# Edits to a minibinder against a Streptomyces STAS domain-containing protein

The target is a STAS domain-containing protein from Streptomyces.

Target sequence: MYLSNYHIADRLVIEVPEIIDIANTGQVAAGLEDLLRAPAANGVVIDLRAPIITVAGLQTLLSCQRTAREHGVTLSVAADRPMVRKAFRLTGVHRTIPVHSSLADALAAA

Starting minibinder, the first baseline: MTLRELIKKLIKKAKKKKNDKAVYELEALDKNGVDNAENADLAFLAILIAEDDDDDDDDVRELFRYLVS

Co-folded model of the target and the binder:
């Protein structure tokens, strides 16, 4: 799956506009993993635009975090929808993957 | 605590909160005895939508850990 992406300074931003669910998680994971193997950047920010996230989505992000660590690349998430941030908190994923309420905040936290 | 014991505990909590959707989806997980990704997603969503802002529910976090392990 192609994921829109661009660089801001030394960071790669990857846009995920759709809900990650059981139907697309494999395609989204493949797209993210490809970018994480050679990001041409010191850090990656995943910009989640969807209104919700599922267990499958959180699992995909945790897998991406492992890949990022393997390649010496930091990974963080921007999620402007409060239900998405609530899902991170409820599951404890926010302790493993930093999540921010905006892309600007995620980029500033570097 | 076993996964089945954890699911039964969560069912009791969902019944107390009268969260019928969470009860239904959690009972489906218990009954099937299978790590079904669709049932897991639906149970999690039902809990997420109904929960008042509880930053780190130990039981929900533990269920999540079982499901992604």
């Amino acid at each position: 799956m192609y994921l829109s992406n661009y660089h801001i300074a030394d960071r790669l931003v990857i846009e995920v506009p759709e809900i990650i669910d059981i139907a697309n998680t494999g395609q989204v994971a493949a797209g993210l993993e490809d970018l994480l193997r050679a990001p041409a950047a010191n850090g990656v920010v995943i910009d989640l635009r969807a209104p919700i996230i599922t267990v499958a989505g959180l699992q995909t992000l945790l897998s991406c975090q492992r890949t990022a660590r393997e390649h010496g690349v930091t990974l963080s998430v921007a999620a402007d929808r409060p239900m998405v941030r609530k899902a991170f908190r409820l599951t404890g994923v926010h302790r493993t993957i930093p999540v921010h309420s905006s892309l600007a905040d995620a980029l500033a936290a570097a | 605590m076993t996964l089945r014991e954890l699911i039964k505990k969560l069912i009791k909590k969902a019944k107390k909160k009268k969260n019928d959707k969470a009860v239904y989806e959690l009972e489906a997980l218990d009954k099937n005895g299978v790590d079904n990704a669709e049932n897991a997603d639906l149970a999690f969503l039902a809990i997420l939508i109904a929960e008042d802002d509880d930053d780190d529910d130990d039981d929900v976090r533990e269920l999540f850990r079982y499901l992604v392990s």

Every structure here, and every gain, loss or tie in binding, was computed rather than measured.

1. D55Q on the binder sent predicted binding far below the baseline. The binder's Asp55, in the loop between helices 3 and 4, had only grazed the target's Arg89 and Leu90, yet the mutant could not be placed reliably on the target. Such light contacts do not explain the drop, though the aspartate may have helped shape the loop or supplied useful charge near the arginine.

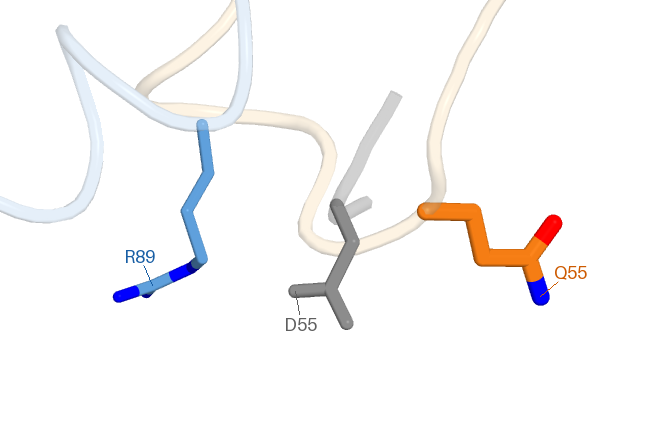
D55Q laid onto the earlier design's pose, with the old side chain in gray, the new one in orange and the target's Arg89 in blue. Each close-up shows one of several predicted models, with close polar atoms joined by dashes; the text follows the consensus of the predictions, so the two can differ.

2. The D54Q mutant was predicted to bind about as tightly as the baseline. Neither aspartate nor glutamine at this loop position kept up a contact with the target, so the same swap one residue away seemed to matter little. The edit was not kept.

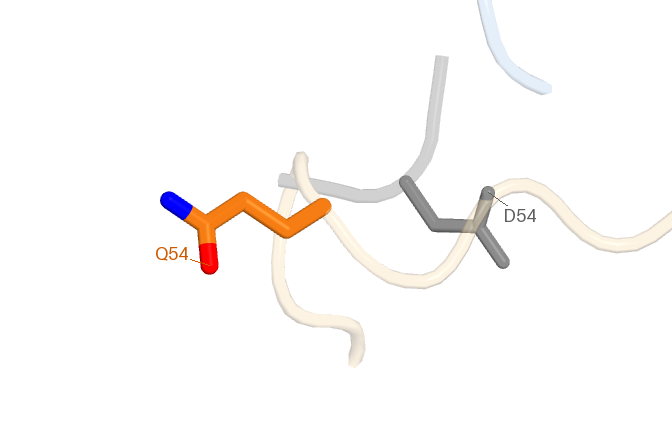
D54Q, with the old binder laid onto the new pose and no target residue close enough to draw.

3. With E51Q, predicted binding held steady. The binder's Glu51, in the same loop, had a backbone hydrogen bond with the target's Lys86; glutamine preserved it and also lay against the target's Leu90. The two side chains have nearly the same shape, which suggested that the negative charge was dispensable here. The baseline retained Glu51.

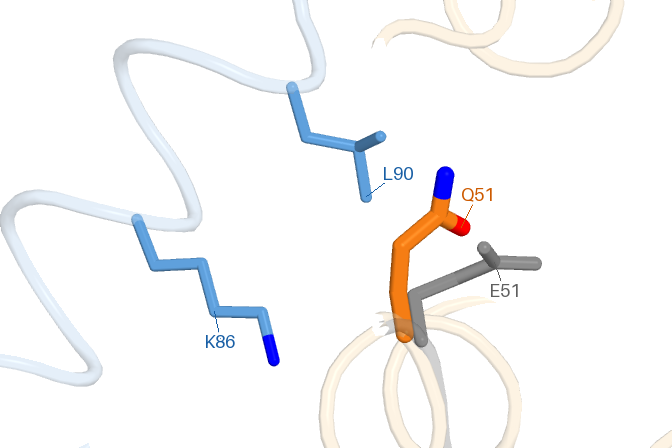
E51Q beside the target's Lys86 and Leu90.

4. F44W brought predicted binding down from the baseline. On binder helix 3, Phe44 had nestled among the target's Val55, Leu58, Ala87 and Thr91. Tryptophan gave up Leu58, touching the target's Thr54 and hydrogen bonding to its Ile53 backbone instead, while the binder's Asp41 lost contact with Thr54. The larger ring probably fitted this mostly nonpolar patch less well, and the new bond did not compensate.

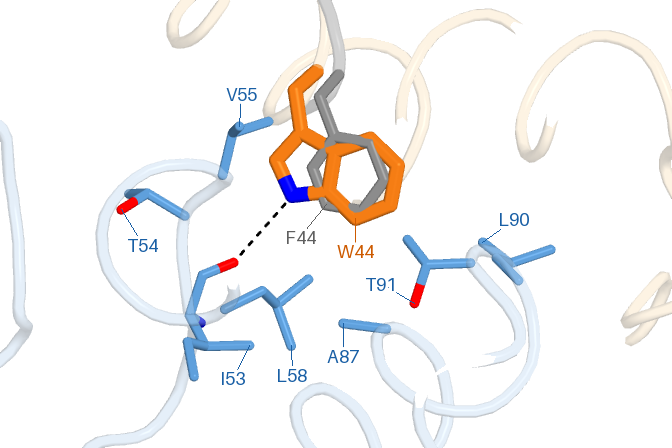
F44W among the target's Ile53, Thr54, Val55, Leu58, Ala87, Leu90 and Thr91.

5. The L48E mutant was predicted to bind far less tightly than the baseline. Leu48, a turn further along binder helix 3, had rested against the target's Met83, Lys86 and Ala87, with a backbone hydrogen bond to Lys86. With glutamate, no dependable pose emerged. Despite the nearby lysine, this spot appeared to need a hydrophobic side chain, and burying a carboxylate is costly.

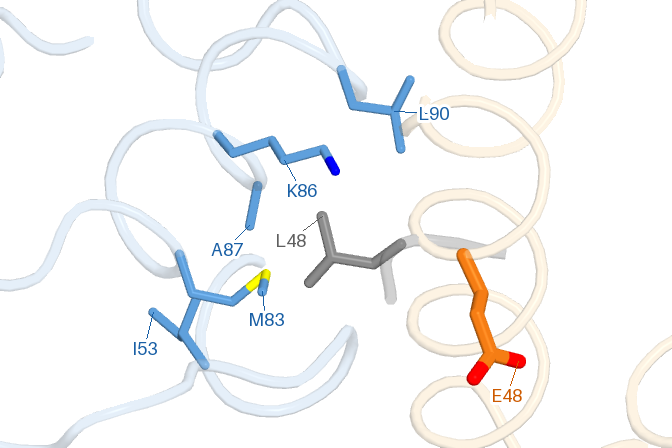
L48E laid onto the earlier design's pose, with the target's Ile53, Met83, Lys86, Ala87 and Leu90.

6. With L45Q, predicted binding improved. Leu45 on binder helix 3 had only brushed the target's loop residues Ile52 and Ile53, whereas glutamine hydrogen bonded to the Ile53 backbone. A loop can leave backbone groups free for an amide to pair with, which plausibly explained the gain. The binder's Leu48 also reached the target's Leu90, and its Asp53 met Lys86, although binder residues Glu38, Asp41 and Phe44 let go of the target's Ile22, Ala56 and Ala87, respectively. This mutant became the baseline.

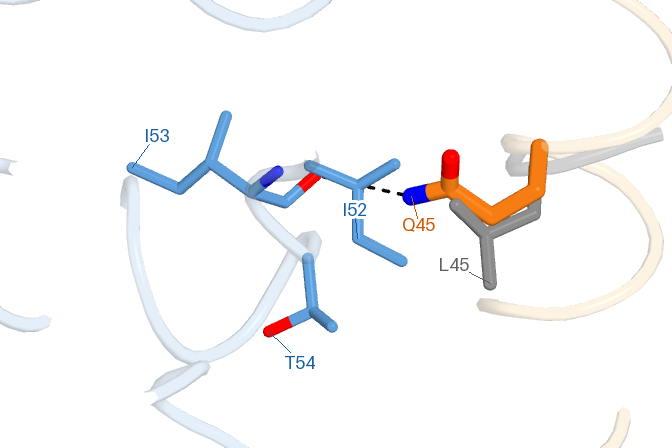
L45Q beside the target's Ile52, Ile53 and Thr54.

7. L42R left predicted binding level with the new baseline. Although it lay on binder helix 3, position 42 had no lasting contact with the target as either leucine or arginine. Elsewhere, the binder's Phe44 and Leu48 gained packing while its Asp53, Arg61 and Phe64 lost some, with no evident net effect. The edit was set aside.

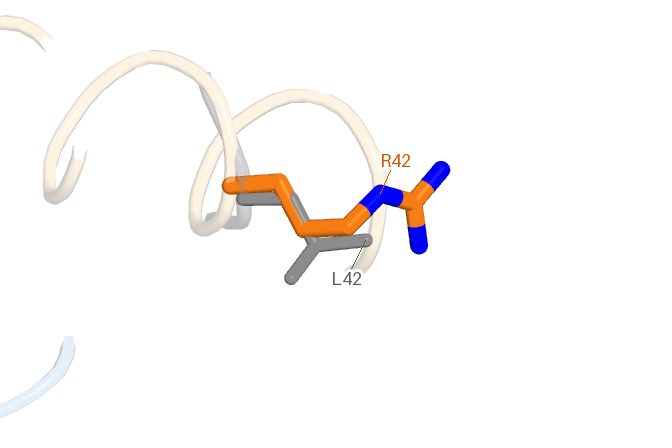
L42R, with no target residue near enough to show.

8. The D53S mutant was predicted to bind less tightly than the baseline. The binder's loop residue Asp53 had leaned on the target's Lys86 and formed a salt bridge with its Arg89; the short, neutral serine only skimmed Lys86 and Leu90. Losing an acid between two basic side chains was the likely cost. Gains elsewhere, including a salt bridge from the binder's Asp56 to the target's Arg95, did not cover it.

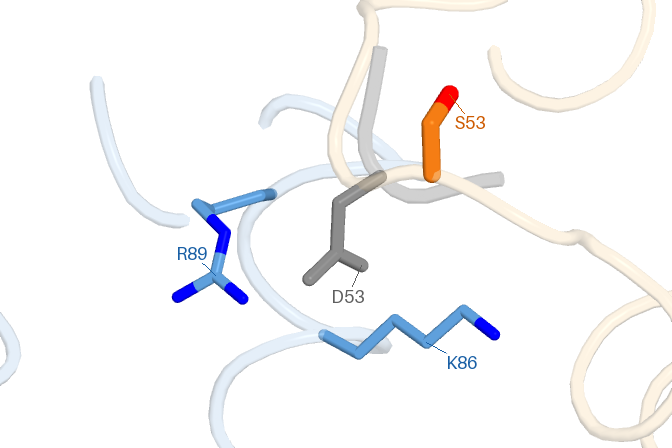
D53S near the target's Lys86 and Arg89.

9. With D41Y, predicted binding worsened sharply. Asp41 on binder helix 3 had sat against the target's Thr54 and hydrogen bonded to the backbone of Val55, where a target helix begins. The tyrosine mutant had no trustworthy pose. Aspartate is well suited to the exposed backbone NH groups at the start of a helix, and a bulky ring presumably could neither replace that bond nor fit the space.

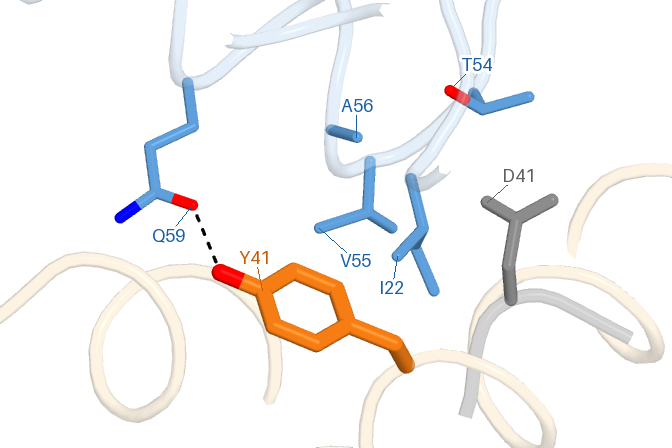
D41Y with the target's Ile22, Thr54, Val55, Ala56 and Gln59.

10. L48A took predicted binding far below the baseline. Alanine kept the backbone hydrogen bond to the target's Lys86 but lost leucine's packing against Ala87 and Leu90. The binder's Asp53 also parted from the target's Lys86 and Arg89, and its Leu67 from Val55. Taken with L48E, this suggested that position 48 needed bulk as well as nonpolar character, perhaps to keep the neighbouring loop seated.

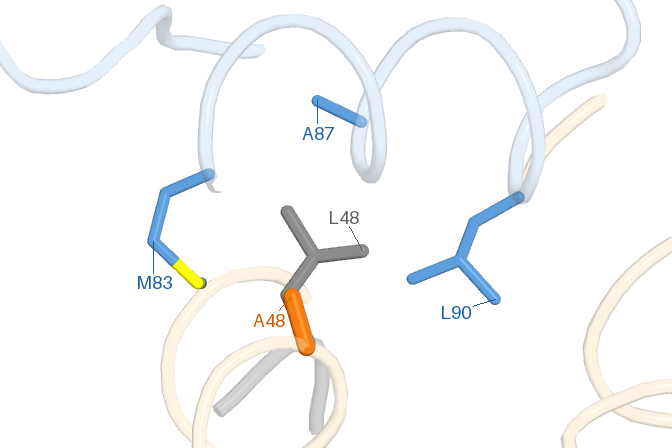
L48A facing the target's Met83, Ala87 and Leu90.

11. The E51D mutant was predicted to bind more weakly than the baseline. The binder's Glu51 by now lay against the target's Leu90 as well as making its backbone hydrogen bond with Lys86. Aspartate lost both and stayed only faintly in touch with Lys86, which took up a backbone bond with the binder's Ala50 instead. Since neutral glutamine had been tolerated, side-chain length seemed to count for more than charge.

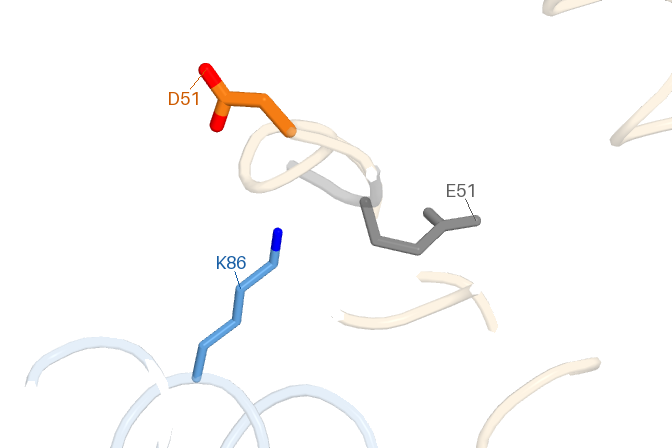
E51D near the target's Lys86, with the old binder laid onto the new pose.

12. With D56V, predicted binding improved greatly. The binder's loop residue Asp56 had paired with the target's Arg95 in the starting design but had no stable partner in this baseline. Valine settled against the target's Leu90, so the gain probably came from replacing an idle charge with a side chain able to cover that leucine. The binder's Phe44 regained the target's Ala87, and its Leu48 regained packing with Met83 and Lys86, while Val60, Arg61 and Phe64 on binder helix 4 shed contacts. The baseline now carried both L45Q and D56V.

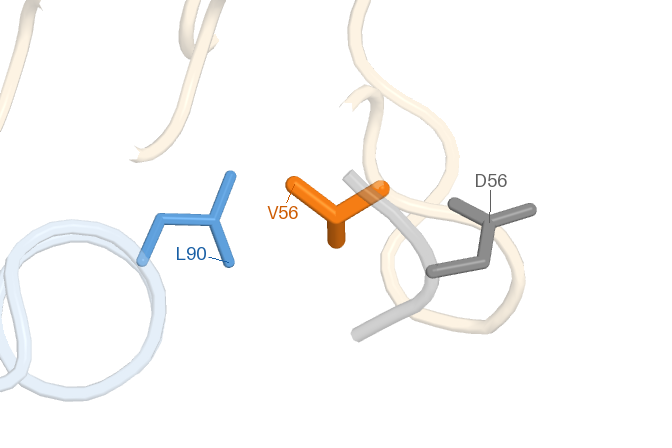
D56V next to the target's Leu90.

13. V60T lowered predicted binding relative to this baseline. Neither valine nor threonine at this position on binder helix 4 held a contact with the target, so direct interactions did not explain the result. The binder's Glu51 did slip off the target's Leu90, and its Asp53 off Lys86, hinting that the added hydroxyl disturbed the adjoining loop.

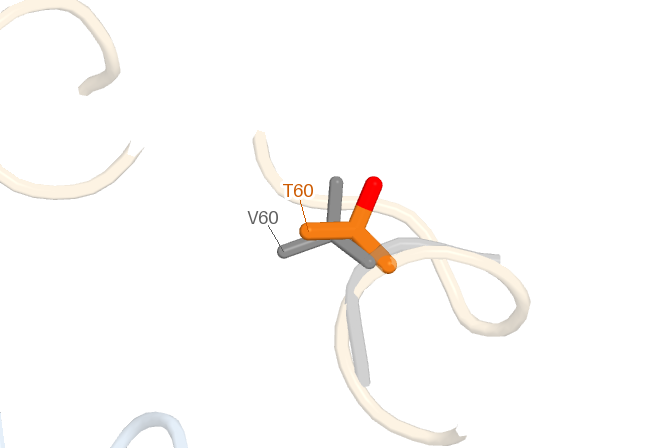
V60T, with no target residue close enough to draw.

14. The E51I mutant was predicted to bind far less tightly than the baseline. Isoleucine retained the backbone hydrogen bond with the target's Lys86 but, though hydrophobic, lost the contact with Leu90. Further away, the binder's Leu67 left the target's Val55 and Gln59, and its Val68 left Leu62. Alongside the glutamine and aspartate mutants, this pointed to a need for a long, flexible side chain; a β-branched one may have strained the loop.

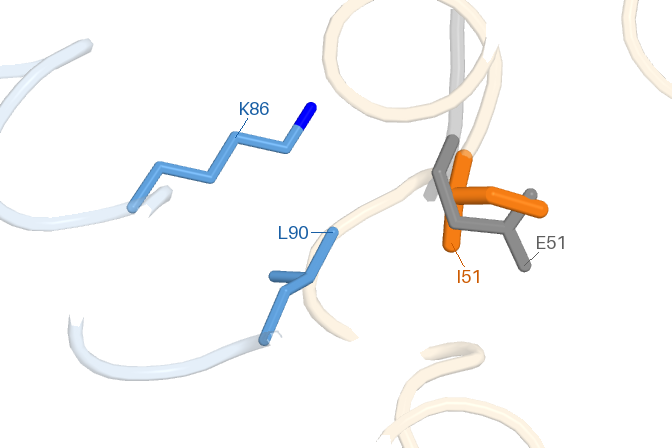
E51I beside the target's Lys86 and Leu90.

15. With E38V, predicted binding was essentially unchanged. Glu38 on binder helix 3 had been in marginal contact with the target's loop residue Ile22, and valine made a firmer one. The pairing was chemically sensible but apparently too peripheral to matter, and the edit was not carried forward.

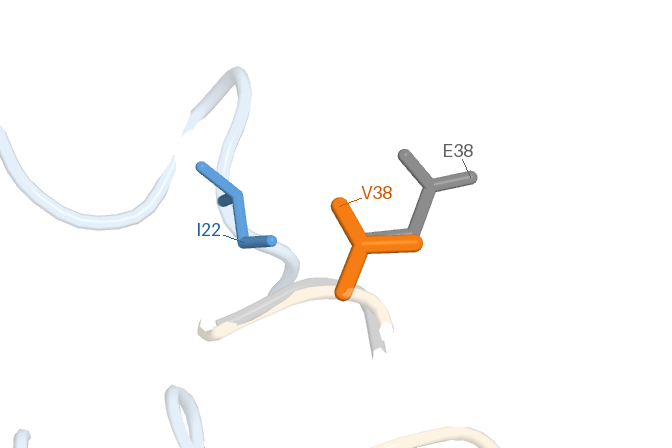
E38V next to the target's Ile22.

16. Y24D left predicted binding about where the baseline had it. Position 24, on binder helix 2, engaged the target with neither tyrosine nor aspartate, which probably explained why so drastic a change in chemistry made little difference. Tyr24 stayed.

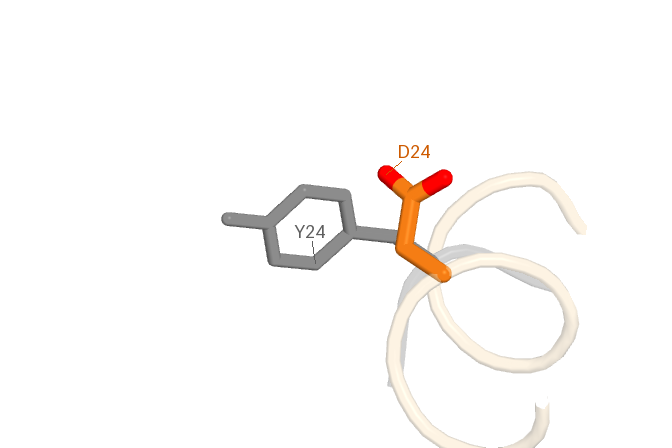
Y24D, with no target residue near enough to show.

17. The F44I mutant was predicted to bind far less tightly than the baseline. The binder's Phe44 had filled the space among the target's Val55, Leu58, Ala87 and Thr91, and with isoleucine the complex had no reliable pose. Since tryptophan had also fallen short, hydrophobicity alone seemed insufficient: the patch apparently suited the size and flat shape of a phenyl ring.

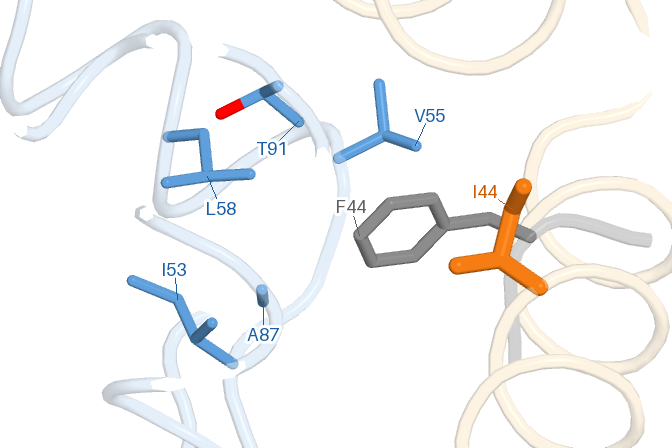
F44I among the target's Ile53, Val55, Leu58, Ala87 and Thr91.

The best design overall carried L45Q and D56V. It had a confidently modelled interface and was predicted to bind far better than the starting minibinder.

Final sequence: MTLRELIKKLIKKAKKKKNDKAVYELEALDKNGVDNAENADLAFQAILIAEDDDDVDDDVRELFRYLVS

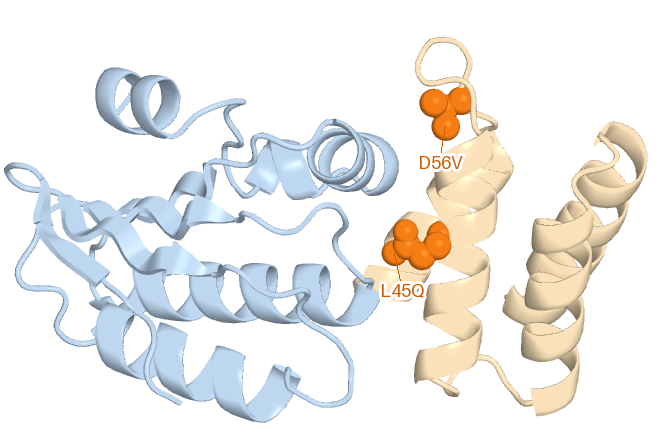
The whole final complex, with the target in pale blue, the binder in pale orange and the side chains that differ from the start as orange spheres.

For this target, the predictions favored a closely fitted hydrophobic core on binder helix 3: phenylalanine at 44, against the target's Val55, Leu58, Ala87 and Thr91, and leucine at 48, against its Met83, Lys86, Ala87 and Leu90. Beside that core they favored hydrogen bonds to the target's backbone, from aspartate at binder position 41 to Val55 and from glutamine at 45 to Ile53. In the binder's loop they favored glutamate or glutamine at 51, an acid at 53 for the target's Arg89, aspartate retained at 55, and a small hydrophobe at 56 to cover the target's Leu90. The binder's Phe64, Leu67 and Val68 extended the nonpolar interface along helix 4, though they were never varied.

The predictions disfavored a larger ring or a branched aliphatic side chain at binder position 44, a charged or tiny residue at 48, a bulky ring at 41, a shorter or β-branched residue at 51, and removal of the charge at 53. The edits tried at 24, 38, 42 and 54 made little difference, but positions with little or no target contact were not always free to change, as glutamine at 55 and threonine at 60 both reduced predicted binding.